Scientist: The target is a peptidase S9 prolyl oligopeptidase catalytic domain-containing protein from Bacteroidales.

Target sequence: MGSSAGGHLAATLSTHHTIQNRPAFQILLYPVISMDTTITHLGSYHQLLGAHPSKALVNLYSNELQVNTQTPPTFITLCHDDKTVSPENSIRYYQALLQNNISAEMHIYPKGGHGFAFNENFKYINPLLTSLKYWLSNTLKNL

Starting minibinder: RFRLRAFVDDDGDTLSLTLFDEDGNFVASMSFDASNKDSKEMFAEFLRLLPPAGDEDDDDDVTADLDPDEAVDAIEKFFRLYMRR

Predicted complex (target, then binder):
């Protein structure tokens, strides 16, 4: 699991693993996924890749391009109104999961912005946690 | 049965939960931003909710043995605390 830039780390582990260090599942909160500069979080981009990364390096760390049939089951959540990390990050990742037949569950809430996990006034907390608990129960049973 | 390990990294910026199966194989890792004081207090509260592991644990690195239902409950309770801030 990871949130924001930690979401990129979690997704990188899920797409770049060996069999022995493969996570059995991943949980992503408003994640950075892509290093495509049109949708990425530029701060994360510069910290990971520096000022002038090669196209190959950008592609390697654009996790939506690295999904494969060994990518683990995935739970994603984000808000429509996230102005810090574009929802396109999660949407592209979900499409890649679908194209590779990876089990995926995604919840997009109308409001909450970026970092809603740190907001005690997040109005969708109970639906979110109910969905996550059910997903975890099913996911752990299948291991 | 699962084994949950909870620790804060050396920088103090990342709180990690790692789940292992009964044979010690890696199952999953969860990482959270722990860069502020409230995150550390939340972590301490979460550790008190875990079943006893038996052996000595320090404040920054705790291990607990969980059945599948306990593992789900522990992860959900951590999210409730994390979402509260």
């Amino acid at each position: 699991m990871g949130s924001s830039a930690g979401g990129h780390l979690a997704a990188t582990l899920s797409t770049h693993h060996t069999i022995q260090n493969r996570p059995a599942f991943q949980i992503l909160l408003y994640p950075v996924i892509s290093m495509d500069t049109t949708i990425t979080h530029l701060g994360s981009y510069h910290q990971l890749l520096g000022a002038h990364p090669s196209k190959a390096l950008v592609n390697l760390y654009s996790n939506e391009l690295q999904v494969n049939t060994q990518t683990p089951p995935t739970f994603i959540t984000l808000c429509h109104d996230d102005k810090t990390v574009s929802p396109e990050n999660s949407i592209r990742y979900y499409q890649a999961l679908l194209q590779n037949n990876i089990s995926a569950e995604m919840h997009i809430y109308p409001k909450g912005g970026h970092g809603f996990a740190f907001n005690e006034n997040f109005k969708y907390i109970n639906p979110l946690l109910t969905s996550l608990k059910y997903w975890l129960s099913n996911t752990l049973k299948n291991l | 049965r699962f084994r949950l390990r909870a620790f804060v990294d050396d920088d103090g910026d990342t709180l990690s939960l790692t789940l292992f199966d009964e044979d010690g194989n890696f199952v999953a890792s969860m990482s959270f931003d722990a860069s502020n004081k409230d995150s550390k207090e939340m972590f301490a509260e979460f550790l008190r909710l875990l079943p006893p592991a038996g052996d000595e644990d320090d404040d920054d690195d705790v291990t607990a043995d969980l059945d599948p239902d306990e593992a789900v409950d522990a992860i959900e309770k951590f999210f409730r605390l994390y979402m509260r801030r």

Colleague: The structures are modelled, and every effect on binding is an estimate that no experiment has checked.

Scientist: R80G removes an arginine side chain from the binder's second helix. The starting design has no reliable bound pose, so its contacts are unknown. Does this mutant hold the target more tightly?

Colleague: Seemingly not; its predicted grip stays similar. G80 only grazes target L129, probably too little to anchor the binder. The starting design stays.

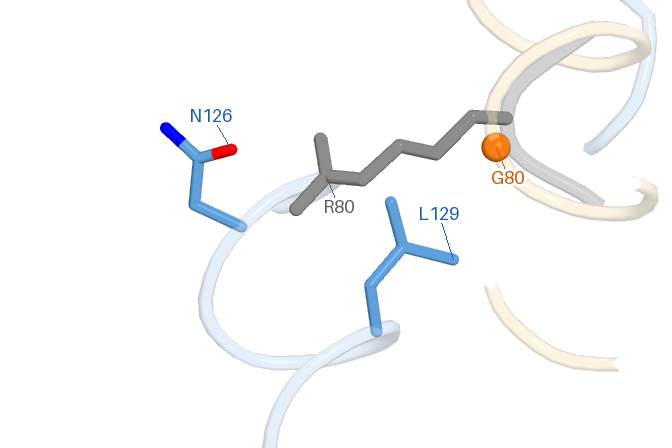
R80G near target N126 and L129, with the old side chain gray, the new one orange and target residues blue. The close-ups each come from a single predicted structure, whose polar contacts are dashed; the text goes by what most predictions agree on, which may be fewer bonds.

Scientist: How does M30I, in the binder's third strand, affect the thermodynamic favourability of binding?

Colleague: It is predicted to be about the same. Isoleucine is branched and less flexible than methionine, but there is still no dependable pose to interpret, and M30 stays.

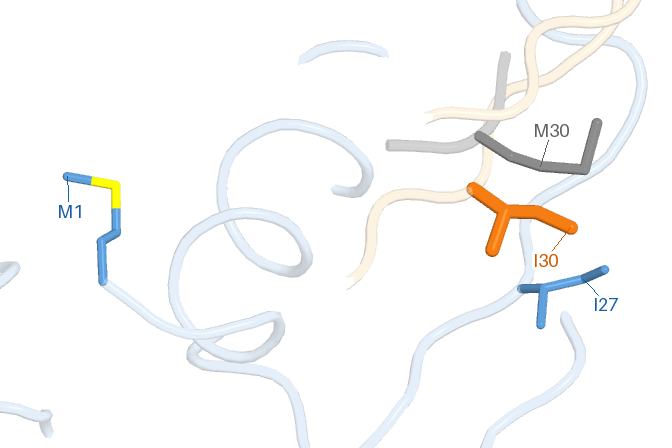
M30I near target M1 and I27.

Scientist: F26V+I75V shrinks hydrophobic side chains in a binder loop and the second helix. Could that cost some grip?

Colleague: Yes, the predicted grip loosens, and both are dropped. Neither valine can be placed reliably against the target, so the cause and each mutation's share are unclear.

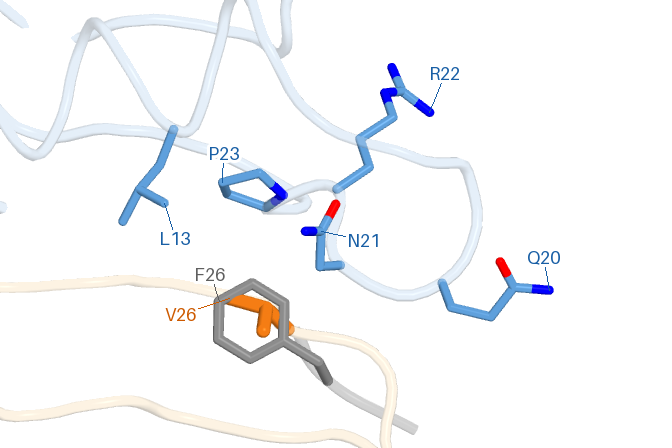
F26V near target N21, R22 and P23.

Scientist: Y82D puts an acid in place of an aromatic ring in the binder's second helix. Does this mutant hold on more tightly?

Colleague: Seemingly not; the computed grip is similar. D82 rests against target F118, apparently without a net benefit, so Y82 stays.

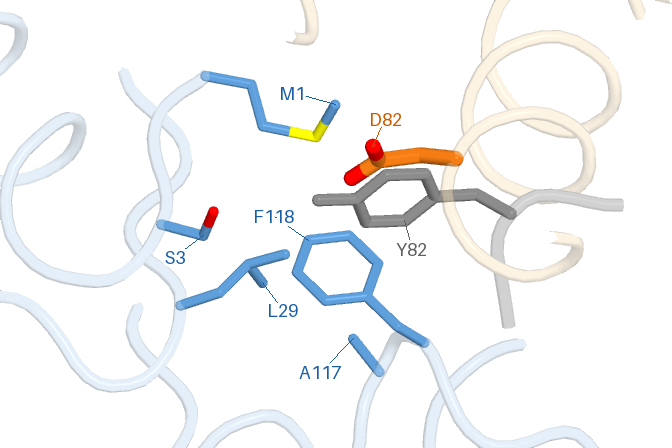
Y82D near target M1, S3 and F118.

Scientist: What does F79H, in the same helix, do to the favourability of binding?

Colleague: It goes down in the prediction, so F79 stays. Histidine may be too polar here, though without a trustworthy pose no contacts support that guess.

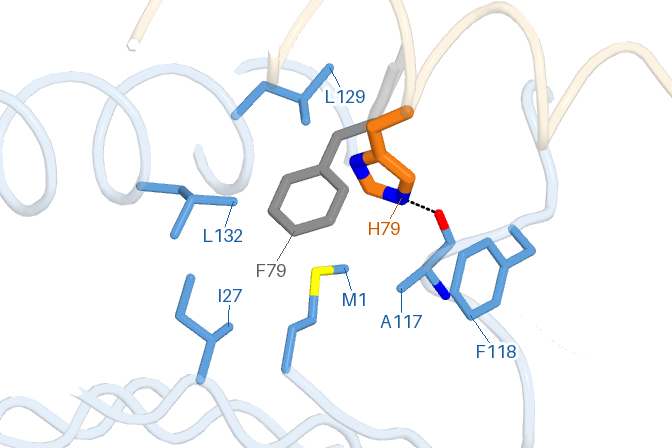
F79H near target M1, L129 and L132.

Scientist: A28F replaces a methyl group with a bulky aromatic side chain in the binder's third strand. Could that cost some grip?

Colleague: No, the predicted grip tightens greatly. The binder now has a defined pose, with F28 against target M1, F25 and I27. The ring probably anchors it by covering a hydrophobic patch that alanine is too small to fill. This becomes the best design so far.

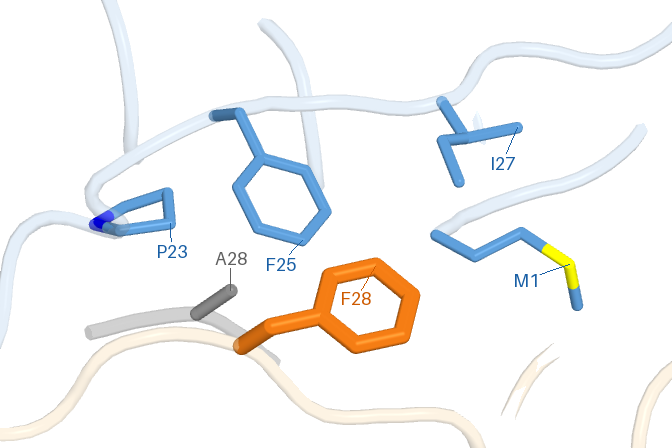
A28F near target M1, F25 and I27.

Scientist: On that design comes Y82R+R85Q. Binder Y82 touches target M1, L29, A117 and F118 and hydrogen-bonds to S3, while R85, at the binder's tail, also touches F118. Does this mutant hold on more tightly?

Colleague: Seemingly yes, by the prediction, and both mutations carry forward. R82 keeps target M1, F118 and the S3 hydrogen bond, and Q85 stays against F118. Binder M83 gains a backbone hydrogen bond with target E120. The helix end may sit better against that target loop, but neither mutation can be credited alone.

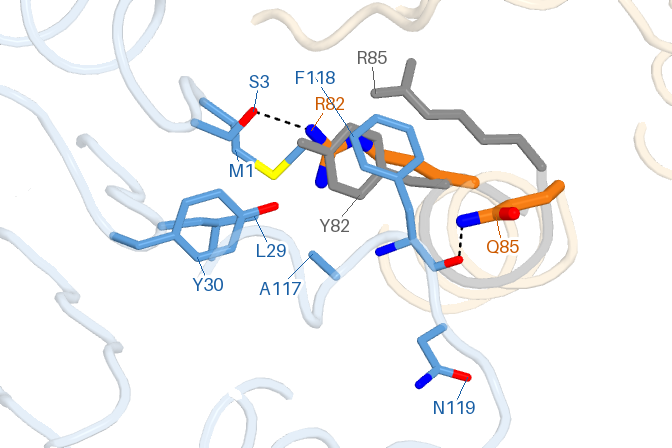
Y82R+R85Q near target M1, S3 and F118.

Scientist: V27L lengthens a side chain in the binder's third strand. V27 touches target A24 and F25, and its backbone hydrogen-bonds to that of A24. How is the favourability of binding affected?

Colleague: It is predicted to go up, so V27L joins the best design so far. L27 keeps both interactions with A24 and gives up target F25, which binder L19 now touches. Binder R84 gains packing and a salt bridge with target E120, while binder D73 loses its salt bridge to target K133. The gain may come from the binder settling differently across the site.

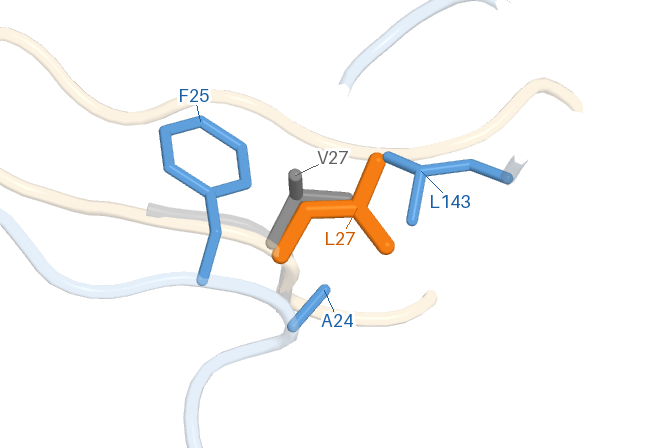
V27L near target A24, F25 and L143.

Scientist: Next is F2Y+L81A. F2, in the binder's first strand, lies against target L140 and L143; L81, in its second helix, has no lasting target contact. Could the pair cost some grip?

Colleague: Yes, the predicted grip loosens sharply, and neither is kept. Y2 touches L140 and hydrogen-bonds to its backbone but loses L143, and binder R84 loses its packing and salt bridge with target E120. This mutant cannot show which mutation is responsible.

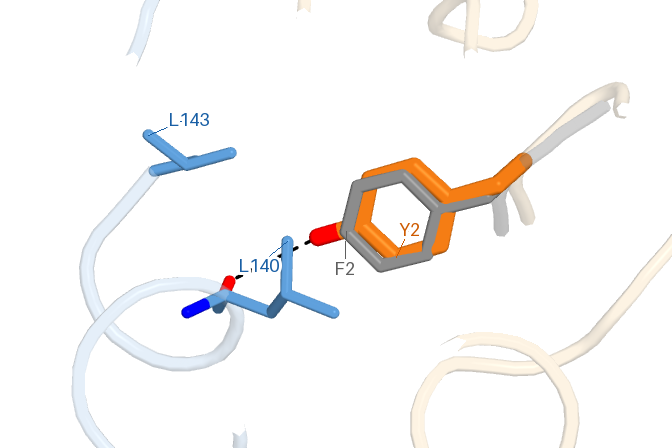
F2Y near target L140 and L143.

Scientist: F28N puts a small amide where the binder's ring meets target M1, F25 and I27. Does this mutant hold on more tightly?

Colleague: Seemingly not; its modelled grip is far looser, so F28 stays. N28 hydrogen-bonds to the backbones of M1 and F25 but packs only against F25. Binder M83 loses its backbone bond to target N119, and binder R84 lets go of target E120. The new hydrogen bonds, even with binder D73 again bridging to target K133, apparently cannot replace buried hydrophobic surface.

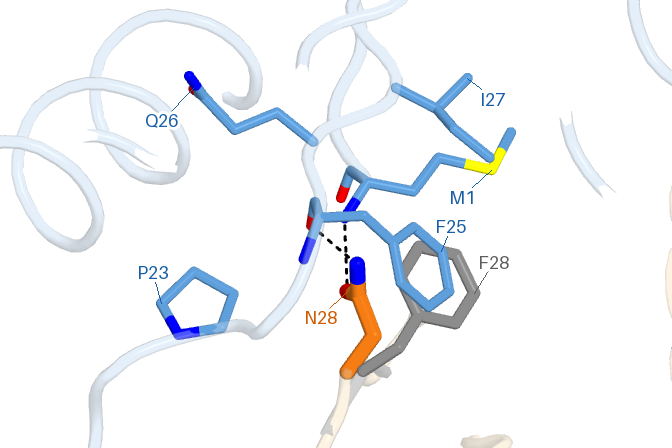
F28N near target M1, F25 and I27.

Scientist: R80G aside, binder position 80 also has the mutant R80F. The arginine leans on target L129. What happens to the favourability of binding?

Colleague: It is essentially unaffected in the prediction, so R80 stays. F80 reaches target I125 as well as L129, binder M83 adds target F122 and L128, and binder E76 packs against target K133. The contacts don't explain why the extra packing brings no gain.

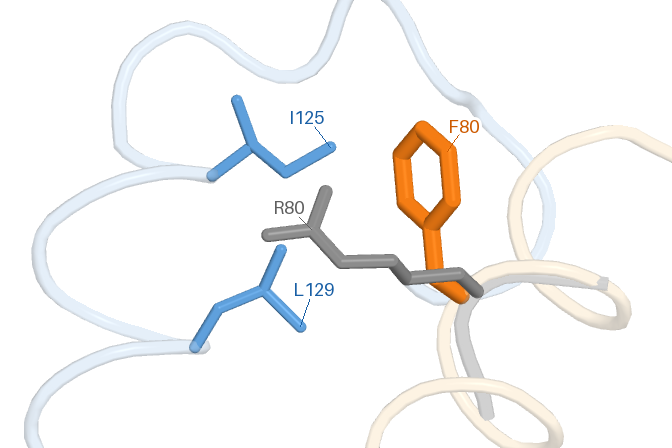
R80F near target I125 and L129.

Scientist: F28G+M83A trims two binder residues. F28 covers target M1, F25 and I27; M83, in the second helix, touches target A117 and I125 and makes backbone bonds with N119 and E120. Could this cost some grip?

Colleague: Yes, the computed grip loosens greatly, and both are discarded. G28 has no stable contact, A83 merely brushes the target loop from A117 to E120, and binder R82 loses target M1. Lost hydrophobic packing is the likely cause, though the two effects cannot be separated.

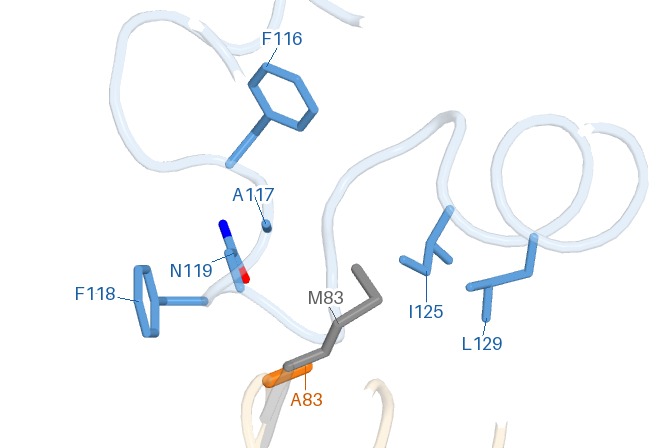
M83A near target A117, F118, N119 and I125.

Scientist: G54A adds a methyl group in a binder loop, at a position with no persistent target contact. Does this mutant hold on more tightly?

Colleague: Seemingly not; the expected grip stays similar, and G54 remains. Binder E76 gains packing against target K133, but A54 stays off the target, which probably explains the indifference.

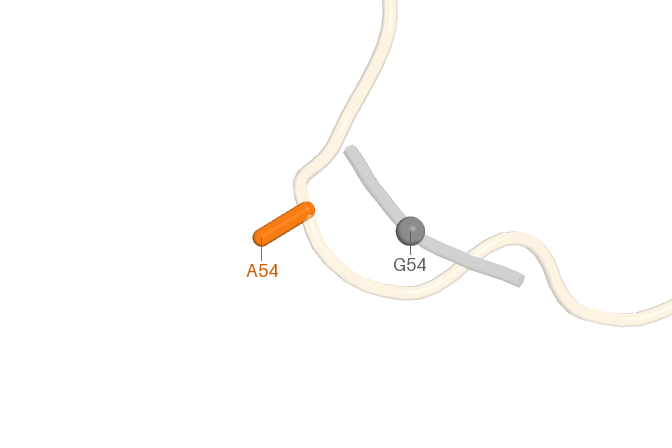
G54A, with no target residue near enough to be drawn.

Scientist: Now L81A alone, where the binder's leucine has no lasting target contact. How is the favourability of binding affected?

Colleague: It is predicted to fall steeply, so L81 stays. A81 doesn't engage the target either, yet binder M83 loses its backbone bond to target N119, and binder R84 its packing against target E120. Leucine may brace the helix within the binder and so position its neighbours. L81A could therefore account for the F2Y+L81A result, leaving the effect of F2Y unknown.

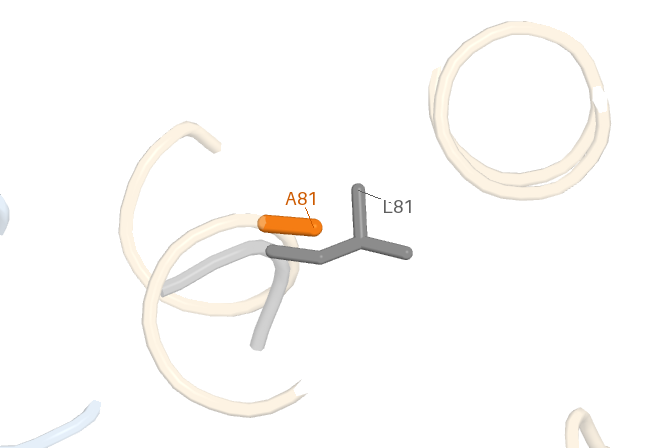
L81A, with no target residue near enough to be drawn.

Scientist: F2I+F28L turns two binder rings aliphatic. F2 touches target L140 and L143, and F28 touches target M1, F25 and I27. Could that cost some grip?

Colleague: Yes, the predicted grip is much weaker, and both rings stay. I2 only skims its partners, and L28 keeps just F25. Also gone are binder L19's contact with target F25, M83's bond to target N119 and R84's salt bridge to target E120. Size and shape seem to matter beyond hydrophobicity, though either mutation could dominate.

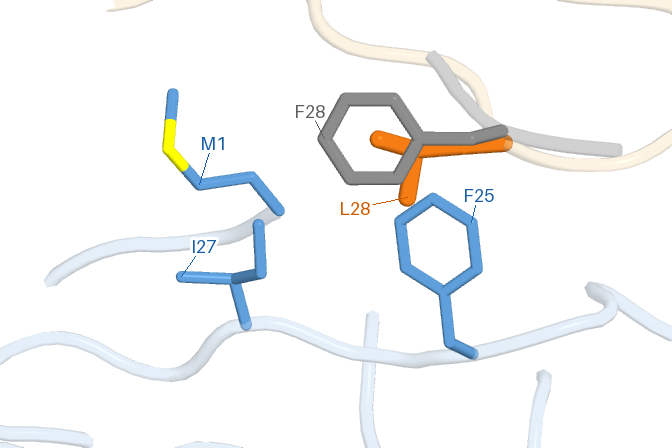
F28L near target M1, F25 and I27.

Scientist: F32A removes a ring from the binder's third strand that makes no regular contact with the target. Does this mutant hold on more tightly?

Colleague: Seemingly not; the modelled grip is about the same, and F32 stays. A32 is also clear of the target. Binder Q85 loses target F118, suggesting that this contact matters little.

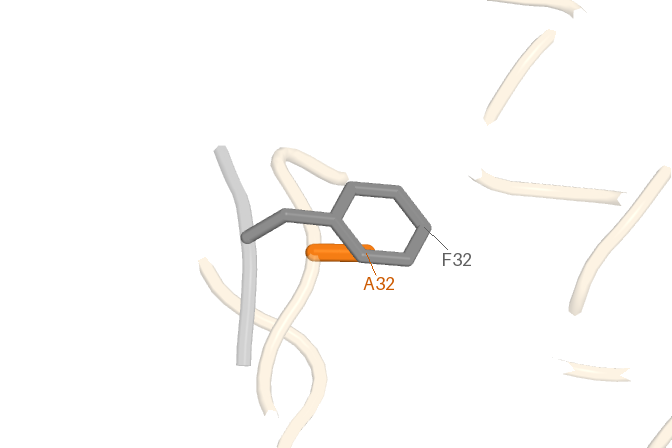
F32A, with no target residue near enough to be drawn.

Scientist: F28T puts a small, branched, polar residue where the binder's ring covers target M1, F25 and I27. What happens to the favourability of binding?

Colleague: It goes down in the prediction, so F28 stays. T28 touches only F25, and binder R82 loses target M1, although binder D73 regains its salt bridge to target K133. Threonine generally suits strands, but is probably too small to span this patch.

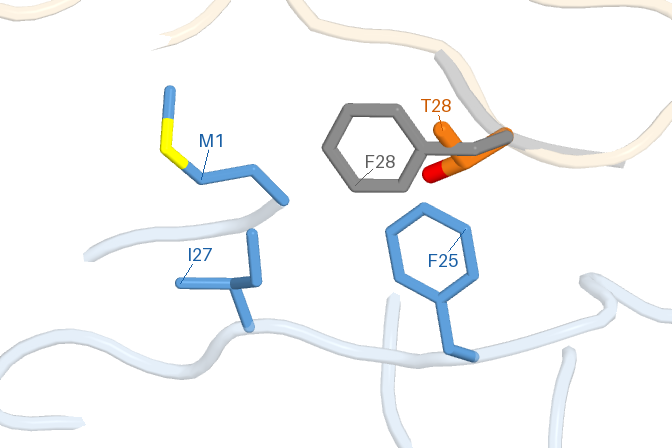
F28T near target M1, F25 and I27.

Scientist: Which design is best overall?

Colleague: The one carrying V27L+A28F+Y82R+R85Q. It has a confidently modelled interface and is predicted to bind far better than the start.

Its sequence: RFRLRAFVDDDGDTLSLTLFDEDGNFLFSMSFDASNKDSKEMFAEFLRLLPPAGDEDDDDDVTADLDPDEAVDAIEKFFRLRMRQ

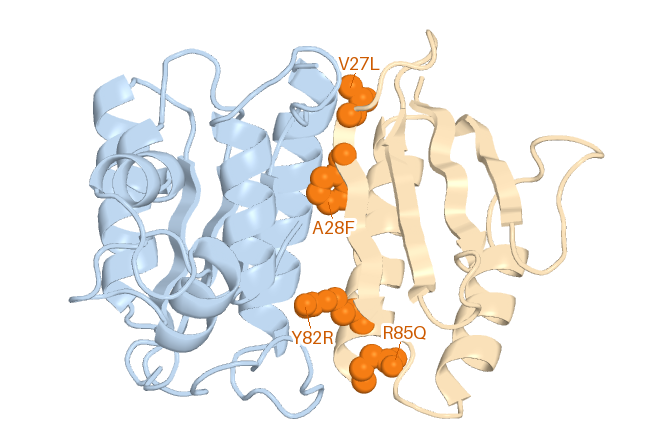
The whole final complex, with the target pale blue, the binder pale orange and the side chains that differ from the start as orange spheres.

Scientist: So what does this target want from a binder?

Colleague: Above all, the predictions favour a large aromatic side chain at binder position 28, covering target M1, F25 and I27. On either side, binder L27 and S29 make backbone hydrogen bonds with target A24 and M1 respectively, and leucine is preferred to valine at 27.

The binder's second helix supplies a broad hydrophobic face: V72, I75 and F79 meet the target helix around L129, L132 and L136, while binder F2 covers target L140 and L143. Near the helix end, the favoured design has R82 hydrogen-bonding to target S3, and M83 packing against target A117 and I125 while its backbone bonds to N119 and E120. Binder E76 and R84 form salt bridges with target K133 and E120. Most of these roles rest on modelled contacts rather than isolated mutations.

The predictions argue against small or polar residues at binder position 28, histidine at 79, and trimming L81 to alanine, even though it has no steady contact with the target. Extra hydrophobic bulk at 80 brings no expected gain.